The starting design is an antibody Fv set against a bacterial ABM domain-containing protein, which it meets mainly through the heavy chain.

Target sequence: MPENLTVIAHLRAKPGQETALRDALTALVEPTLREPGCIAYDLHVAVDEAGSFHFHEVWRGPDEHAANLQRPHLRAFLAQADDLLDGDIHVNLLRRLAPVT

Starting design: VH: QVQLVQSGAEVKKPGASVKVSCRASGYLIMLALSSWVRQAPGQGLEWMGWIDSLDGKTDYSQKLQGRVTMTTDTSTNTVYMELRTLQSDDTAVYYCARLPNRANKYAPPYGRSVWGQGTTVTVSS VL: DVVMTQSPLSLPVTLGQPASISCRSSQSLLDSKGINYLNWFQQGPGQSPRRLIYKASNRSSGVPDRFSGSGSGTDFTLKISRVEAEDVGVYYCMQDFGSRLTFGGGTKVEIK

Backbone model:
Amino acid sequence: MPENLTVIAHLRAKPGQETALRDALTALVEPTLREPGCIAYDLHVAVDEAGSFHFHEVWRGPDEHAANLQRPHLRAFLAQADDLLDGDIHVNLLRRLAPVT
Amino acid sequence: QVQLVQSGAEVKKPGASVKVSCRASGYLIMLALSSWVRQAPGQGLEWMGWIDSLDGKTDYSQKLQGRVTMTTDTSTNTVYMELRTLQSDDTAVYYCARLPNRANKYAPPYGRSVWGQGTTVTVSS
Amino acid sequence: DVVMTQSPLSLPVTLGQPASISCRSSQSLLDSKGINYLNWFQQGPGQSPRRLIYKASNRSSGVPDRFSGSGSGTDFTLKISRVEAEDVGVYYCMQDFGSRLTFGGGTKVEIK
């Protein structure tokens, strides 16, 4: 039985771009939750750093996650990422070990 | 932590092919163009080509056109380079790299360049 | 393809003295927005290359301020204001204006 794919992504705003990045990332949530195979797409901000954001994503499989990277709304965000982000988008692809449900 | 980890060294006979793998961690290959660069002993850097993992589009150096094929496996976040019809002057260290690229407008190279550790390919009779 | 020509090929320098490396392209690397698509890389002995300068004059993160890039169009310069022992290695310019990337032939910097 293929297991779901967990994705952790970390994005850091350039100084002065914290609100703009928050708004851009928040705008991704609703469209992404409607995509086939999206199980979870939760946006977080660090408790001690206003410009540090994390997505916790769960996808039915790698193909659905790859399709997400091709969606117009995600590609539109990526086109502006150089103006908003301080450094790389850090992404980890994970297999959940627990809980096993 | 962003890194590229390549497959191990290869020794080949003239006329053979070699396929080198390059696994990315800390970023997604679908968010960047992946380049291959080689360096013969005592020589400079020679760009071989790039692949766009998003649609499989490639562009190869004119010198290597017809002998090189680049592919990706997005499920394992891995890029491959295959060089066919090897000759002794193909002996080199082969690097995969995330390089600055004007065409990569959706995932621009922000931060440091990322280079693999290199894969030594020796072609000897 | 864009041809990148570096000079000198070898650059012996005295510690603490300045160094200057020239790079010339066969066509302009300047776009309509005023951006020059020229990069400088450094390769220390036995190491993978690392980027020093992008867009002709911007230092990459972690690059000391003794490194500076300048130039526009077809003529570019990398300067090291005061050479240190760790600056030994080969320096390459690279253009990313065209679809096909090309490197200069390299400049070997060594302490005399």

Every structure and binding effect described here comes from computation, not measurement. Numbering is sequential along each chain. The prefixes H: and L: mark the antibody's heavy and light chains, and residues without a prefix belong to the target.

In CDR-H1, H:Gly26 makes a backbone hydrogen bond with Val91 on a target strand, while H:Leu28, H:Met30 and H:Leu31 cover a largely nonpolar patch of strand and helices. H:Leu54 of CDR-H2 rests against Gln70. In CDR-H3, H:Arg98 forms a salt bridge with Asp88, and H:Tyr106 lies against Arg75.

Round 1 combines H:L28V, H:Y106M and H:Y110H. H:Leu28 nestles among His65, Leu69, Val91 and Leu93, H:Tyr106 meets Arg75, and H:Tyr110 grazes Asp82 and Asp88. Computed binding stays about level, so the starting design remains the current lead. The shorter valine reaches only Val91 and Leu93, the methionine moves to Leu78, and the histidine brushes Asp82. The new nonpolar contact may offset those lost.

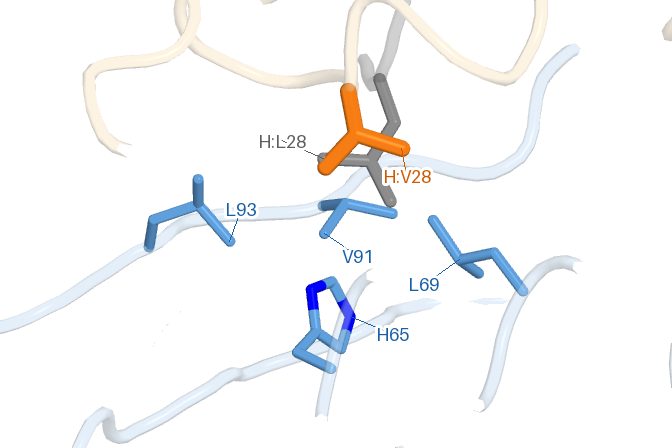
H:L28V beside target His65, Leu69, Val91 and Leu93, with the old side chain gray, the new one orange and target residues blue. These views use one predicted model apiece and draw its polar contacts as dashes; the text follows the consensus of the predictions, so the two can differ.

Round 2 tries H:L28E alone, putting an acid where leucine fills that same patch. The variant is predicted to bind worse and is dropped. It has no reliable placement on the target, probably because a carboxylate is costly to bury against leucine and valine.

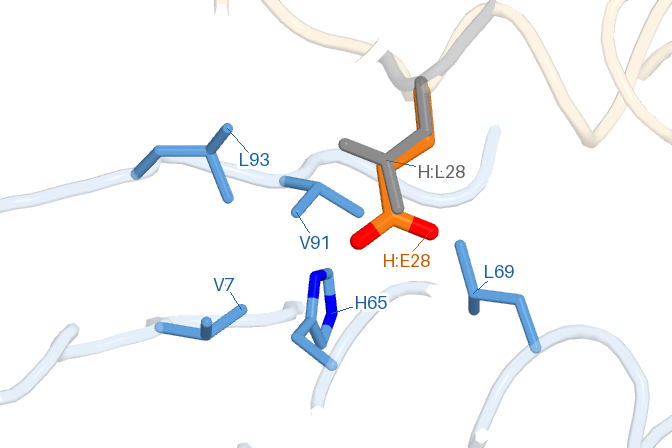
H:L28E laid onto the earlier pose, near target His65, Leu69, Val91 and Leu93.

Round 3, H:Y110F, removes the hydroxyl from the tyrosine skimming Asp82 and Asp88. The modelled interface is about as good as before, and the lead stands. The phenylalanine settles against Asp82, Leu85, Gly87 and Asp88 without a clear benefit, and the hydroxyl appears dispensable.

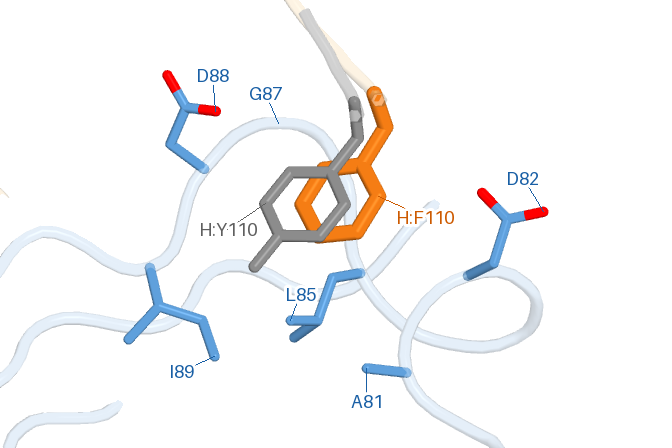
H:Y110F with target Asp82, Leu85, Gly87 and Asp88.

Round 4 brings H:L31I, H:Y106V and L:K55Q. The old residues lie against Leu78, against Arg75 and just within reach of Asp82, respectively. Computed binding goes down sharply, and the set is discarded. No dependable pose emerges. The β-branched replacements may fit the target helix poorly, but no single substitution can be blamed.

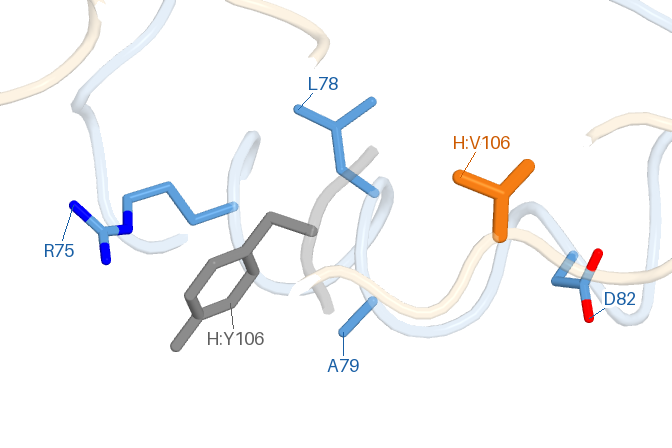
H:Y106V laid onto the earlier pose, near target Arg75, Leu78, Ala79 and Asp82.

In round 5, H:G111R gives a long, positive side chain to a glycine that only brushes Asp88. The modelled interface improves, and this becomes the current lead. The arginine lightly contacts Lys14 and Asp88. Its charge plausibly suits the acidic stretch from Asp82 to Asp88, although such faint contacts do not establish the cause.

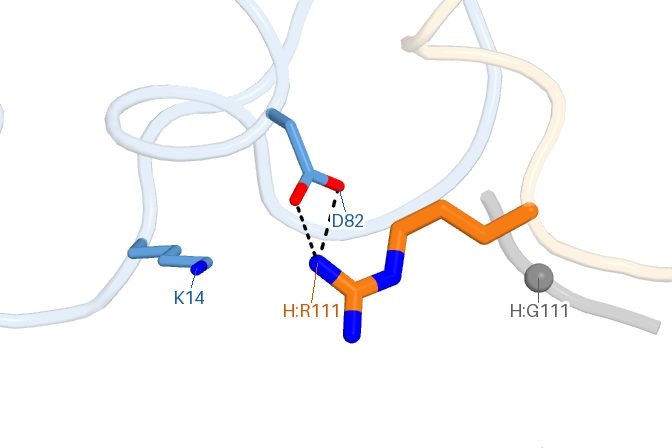
H:G111R near target Lys14 and Asp82, with the old binder laid onto the new pose.

Round 6 makes H:P109E at a proline with no lasting target contact. Predicted binding is essentially unchanged, and the substitution is not kept. The glutamate also stays clear of the target, which probably explains the indifference.

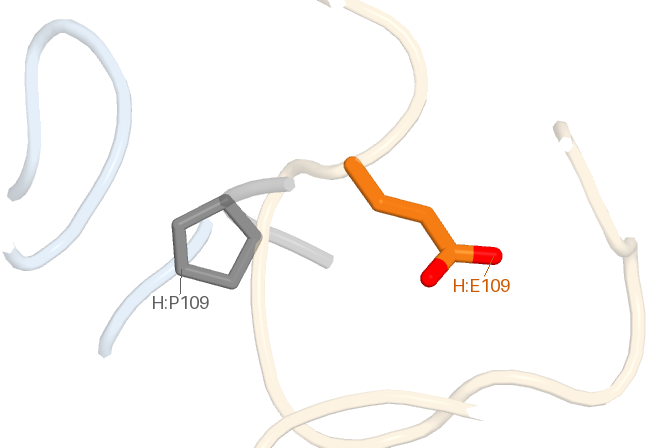
H:P109E, with the old binder laid onto the new pose and no target residue close enough to draw.

Round 7, H:R111Q, swaps the arginine near Lys14 and Asp88 for a neutral amide. The variant is predicted to bind far worse and is set aside. Its placement is uncertain. Losing the positive charge may contribute, but the uncharged glycine supported a pose, so charge is unlikely to be the whole explanation.

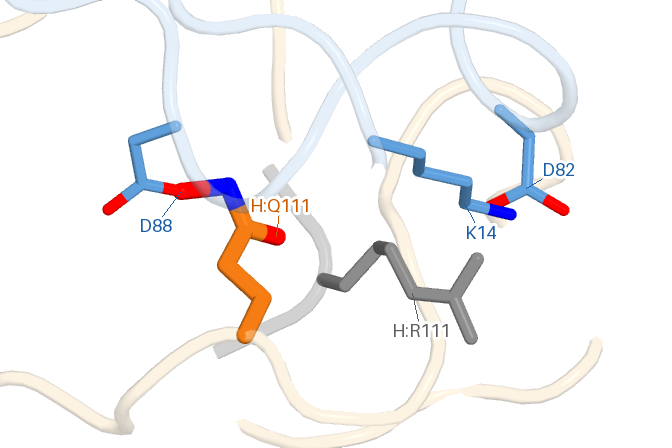
H:R111Q with target Lys14, Asp82 and Asp88.

Round 8 joins H:Y27G, H:L28I and H:Y110I. H:Tyr27 grazes Ile89 and Val91, H:Leu28 occupies its nonpolar patch, and H:Tyr110 skims Asp88. The modelled interface deteriorates severely, leaving the lead in place. No trustworthy pose is found. Since valine was tolerated at H:28 in round 1, branching there is a weak explanation, and removing the two aromatic rings may matter more.

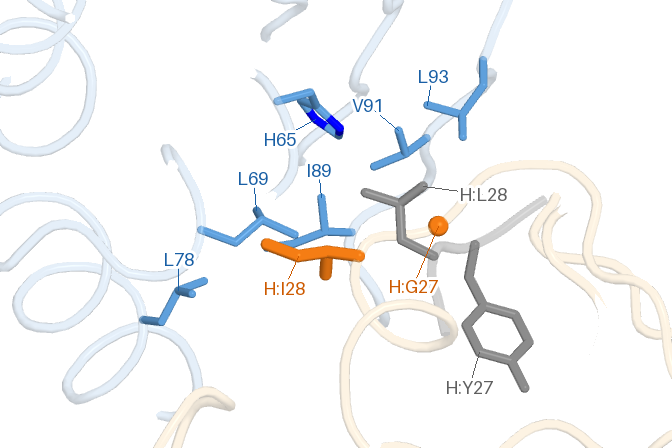
H:L28I and H:Y27G near target His65, Leu69, Ile89, Val91 and Leu93.

Round 9 tests H:M30I, H:R98K and H:Y110V. The methionine covers Ala66 and Leu69, the arginine pairs with Asp88, and the tyrosine lightly meets that same aspartate. Computed binding drops steeply, and none is retained. The complex cannot be placed with confidence. Each substitution keeps some of the old chemistry, so reach and shape may be the problem, though their effects cannot be separated.

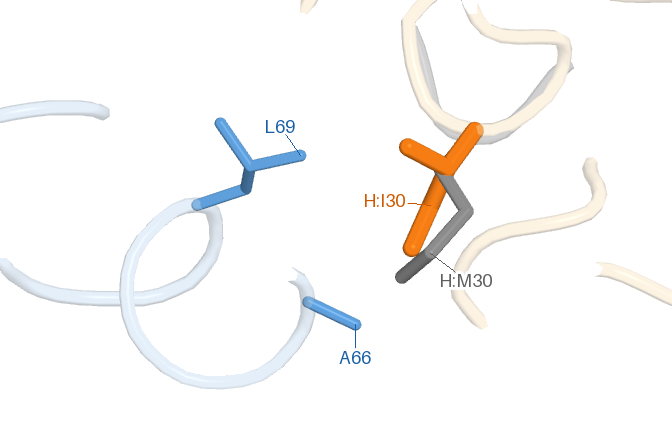
H:M30I beside target Ala66 and Leu69.

Round 10 is H:Y106F, at a tyrosine that in the current lead both lies against Arg75 and hydrogen-bonds to it. Computed binding holds roughly steady, and the tyrosine stays. Phenylalanine keeps the packing without the hydrogen bond, suggesting that this bond adds little.

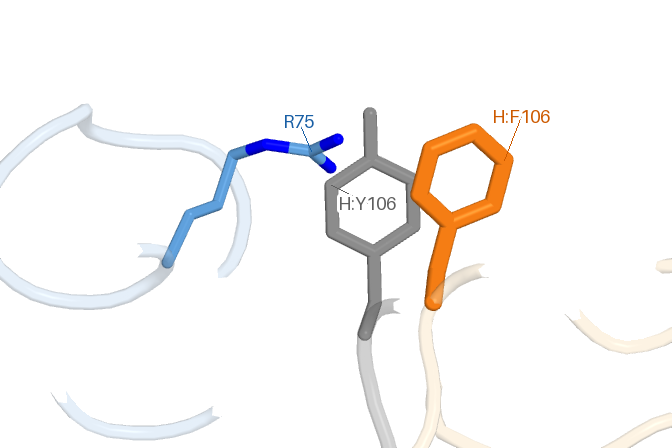
H:Y106F with target Arg75.

Round 11 combines H:Y106E, H:A107H and H:Y110F. H:Tyr106 engages Arg75, H:Ala107 has no regular partner, and H:Tyr110 grazes Asp88. Computed binding goes up by a large margin, and all three enter the current lead. H:Glu106 makes a backbone hydrogen bond to Arg75, H:His107 brushes the same arginine, and H:Phe110 still skims Asp88. An acid should suit this positive neighbour. H:Y110F made little difference alone in the starting design, which points toward the other two without isolating either.

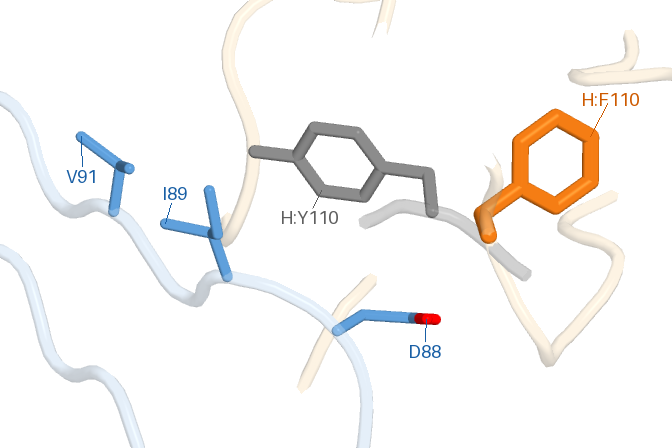
H:Y110F near target Asp88, Ile89 and Val91.

Round 12 applies H:L99M, H:P109E and L:L101F. Neither leucine has a steady target contact, whereas H:Pro109 now rests against Asp82. The design is predicted to bind better and takes over as the current lead. H:Glu109 makes a backbone hydrogen bond to Asp82, despite bringing like charges together, and H:Met99 and L:Phe101 remain off the target. Elsewhere, H:Glu106 gains a salt bridge with Arg75, H:Arg111 settles against Asp86, and H:Leu54 adds a backbone hydrogen bond to Gln70. The loops may be seating differently. H:P109E alone was neutral in an earlier lead, so the credit stays with the group.

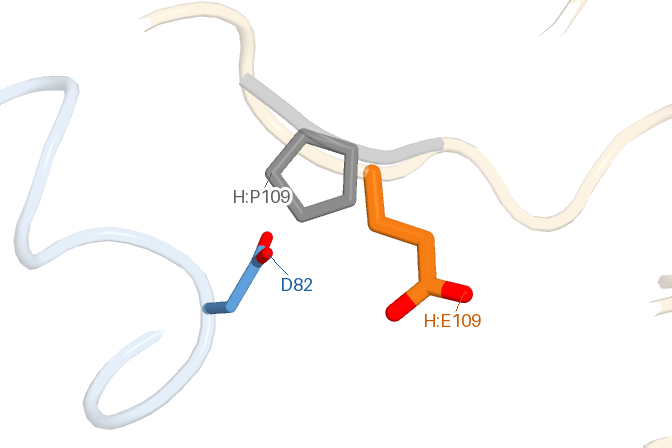
H:P109E beside target Asp82.

Round 13, H:F110R, puts a positive charge in place of the ring that skims Asp88. Computed binding falls a long way, so phenylalanine is kept. The arginine only grazes Asp82 and Asp88, forming no salt bridge, and H:Pro108 loses its contact with Leu78. The like-charge approaches of H:Glu109 to Asp82 and H:Arg111 to Lys14 also disappear, evidently without compensating. The ring may help shape CDR-H3 more than it binds the target directly.

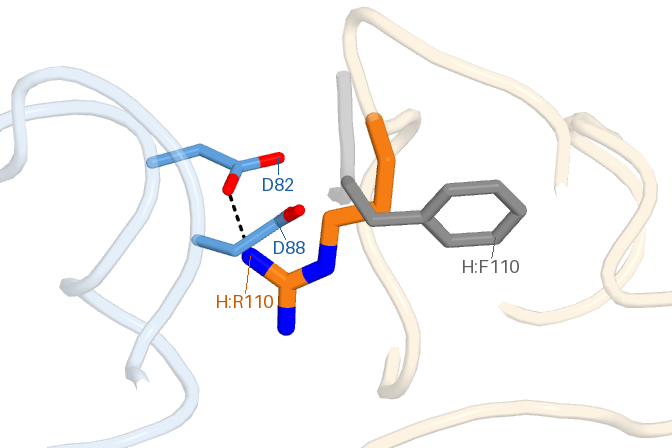
H:F110R with target Asp82 and Asp88.

Round 14 makes H:F110V, H:R111Y and H:R112N. H:Phe110 brushes Asp88, and both arginines make backbone hydrogen bonds to it. H:Arg111, though close to the positive Lys14, also forms a salt bridge with Asp86, lies along Asp86 and Gly87, and hydrogen-bonds to the backbone of Leu85. The modelled interface deteriorates badly, and the lead is unchanged. The variant finds no convincing pose, plausibly because it gives up both the ring and the positive charge facing this acidic loop.

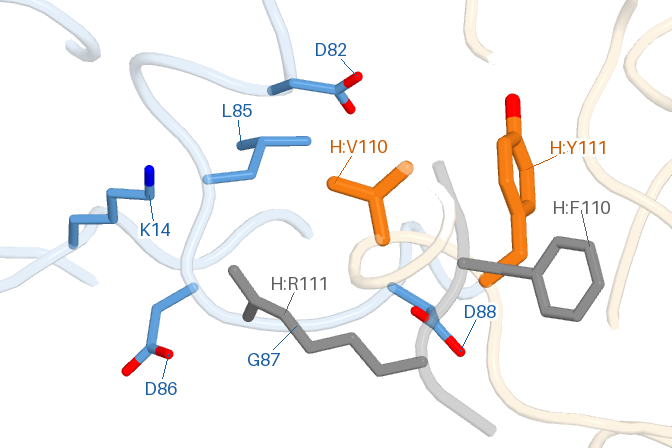
H:R111Y and H:F110V laid onto the earlier pose, near target Lys14, Leu85, Asp86, Gly87 and Asp88.

Round 15 introduces H:K105P, H:E106G and H:H107A. The lysine grazes Ala79, while the glutamate and histidine hold Arg75 by a salt bridge and a hydrogen bond. Predicted binding is much worse, and the variant is dropped. The proline still brushes Ala79, but glycine and alanine make only glancing contacts around Arg75. H:Pro108 also leaves Leu78, and H:Arg111 loses its packing and salt bridge with Asp86, suggesting that the disturbance spreads along CDR-H3.

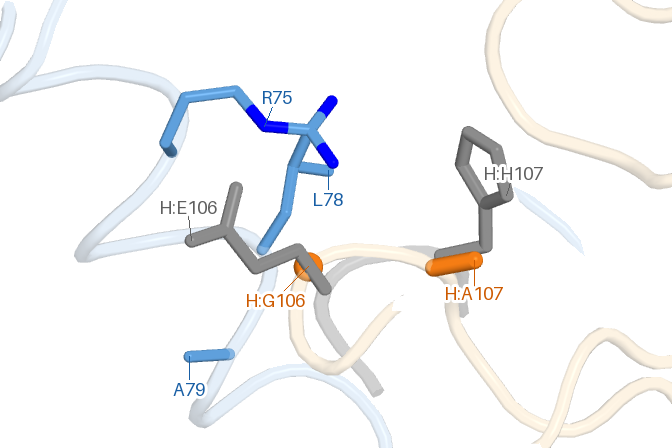
H:E106G and H:H107A near target Arg75, Leu78 and Ala79.

Round 16 changes only the leucine lying against Leu78, through H:L31D. Computed binding goes down heavily, and the leucine stays. No reliable pose remains. A short, charged side chain probably cannot replace this hydrophobic contact, much as in round 2.

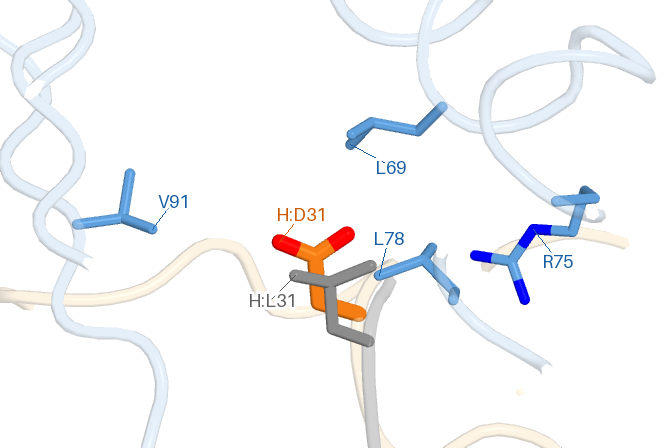
H:L31D laid onto the earlier pose, near target Leu69, Arg75, Leu78 and Val91.

Round 17 combines H:M30S, H:E109Y and H:R112Y. The methionine spans Ala66, Leu69 and Gln70, and the other two make backbone hydrogen bonds to Asp82 and Asp88, respectively. The variant is predicted to bind far worse and is not adopted. Its position on the target is unresolved. Serine offers much less nonpolar surface and the tyrosines may distort CDR-H3, but either could be responsible.

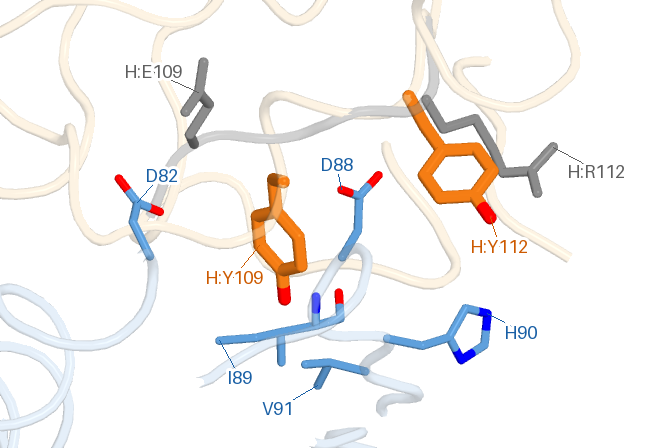
H:E109Y and H:R112Y laid onto the earlier pose, near target Asp82, Asp88, Ile89 and Val91.

Round 18 tries H:F110D, H:R111W and H:R112Y. The phenylalanine skims Asp88, and the arginines engage the loop from Leu85 to Asp88. The modelled interface deteriorates greatly, and the lead stands. No credible pose is obtained. Removing two positive charges and adding a negative one likely opposes this acidic surface, and the bulky rings may also fit poorly.

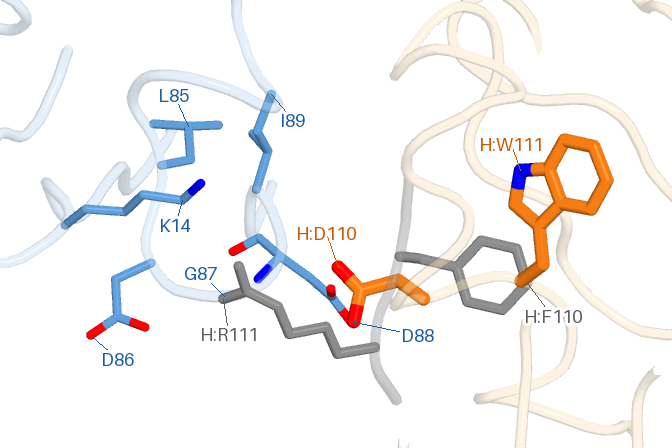
H:R111W and H:F110D laid onto the earlier pose, near target Lys14, Leu85, Asp86, Gly87 and Asp88.

The best design overall is the one from round 12, carrying H:L99M, H:Y106E, H:A107H, H:P109E, H:Y110F, H:G111R and L:L101F. It is predicted to bind far better than the start, with a confidently modelled interface.

Final design: VH: QVQLVQSGAEVKKPGASVKVSCRASGYLIMLALSSWVRQAPGQGLEWMGWIDSLDGKTDYSQKLQGRVTMTTDTSTNTVYMELRTLQSDDTAVYYCARMPNRANKEHPEFRRSVWGQGTTVTVSS VL: DVVMTQSPLSLPVTLGQPASISCRSSQSLLDSKGINYLNWFQQGPGQSPRRLIYKASNRSSGVPDRFSGSGSGTDFTLKISRVEAEDVGVYYCMQDFGSRFTFGGGTKVEIK

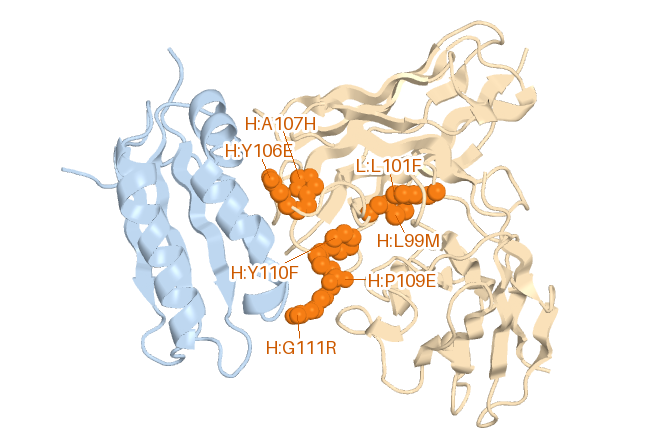
The whole final complex, with the target pale blue, the binder pale orange and side chains that differ from the start as orange spheres.

For this target, the predictions favor a nonpolar CDR-H1 paired with a CDR-H3 that matches the local charges. H:Leu28, H:Met30 and H:Leu31 cover the patch around Leu69, Leu78, Val91 and Leu93, while the backbones of H:Gly26 and H:Tyr27 hydrogen-bond to Val91. Arg75 is best met by acidic H:Glu106 together with a hydrogen-bonding H:His107. The acidic loop suits arginine, with H:Arg98 pairing with Asp88, H:Arg111 with Asp86, and H:Arg112 adding a backbone bond to Asp88. At H:110 the predictions favor an aromatic ring, even though it makes little contact.

The clearest things to avoid, each tested alone, are an acid at H:28 or H:31, arginine at H:110 and glutamine at H:111. Stripping the side chains around Arg75, or replacing H:Arg111 and H:Arg112 together, also lowers computed binding, though that evidence comes from combined substitutions.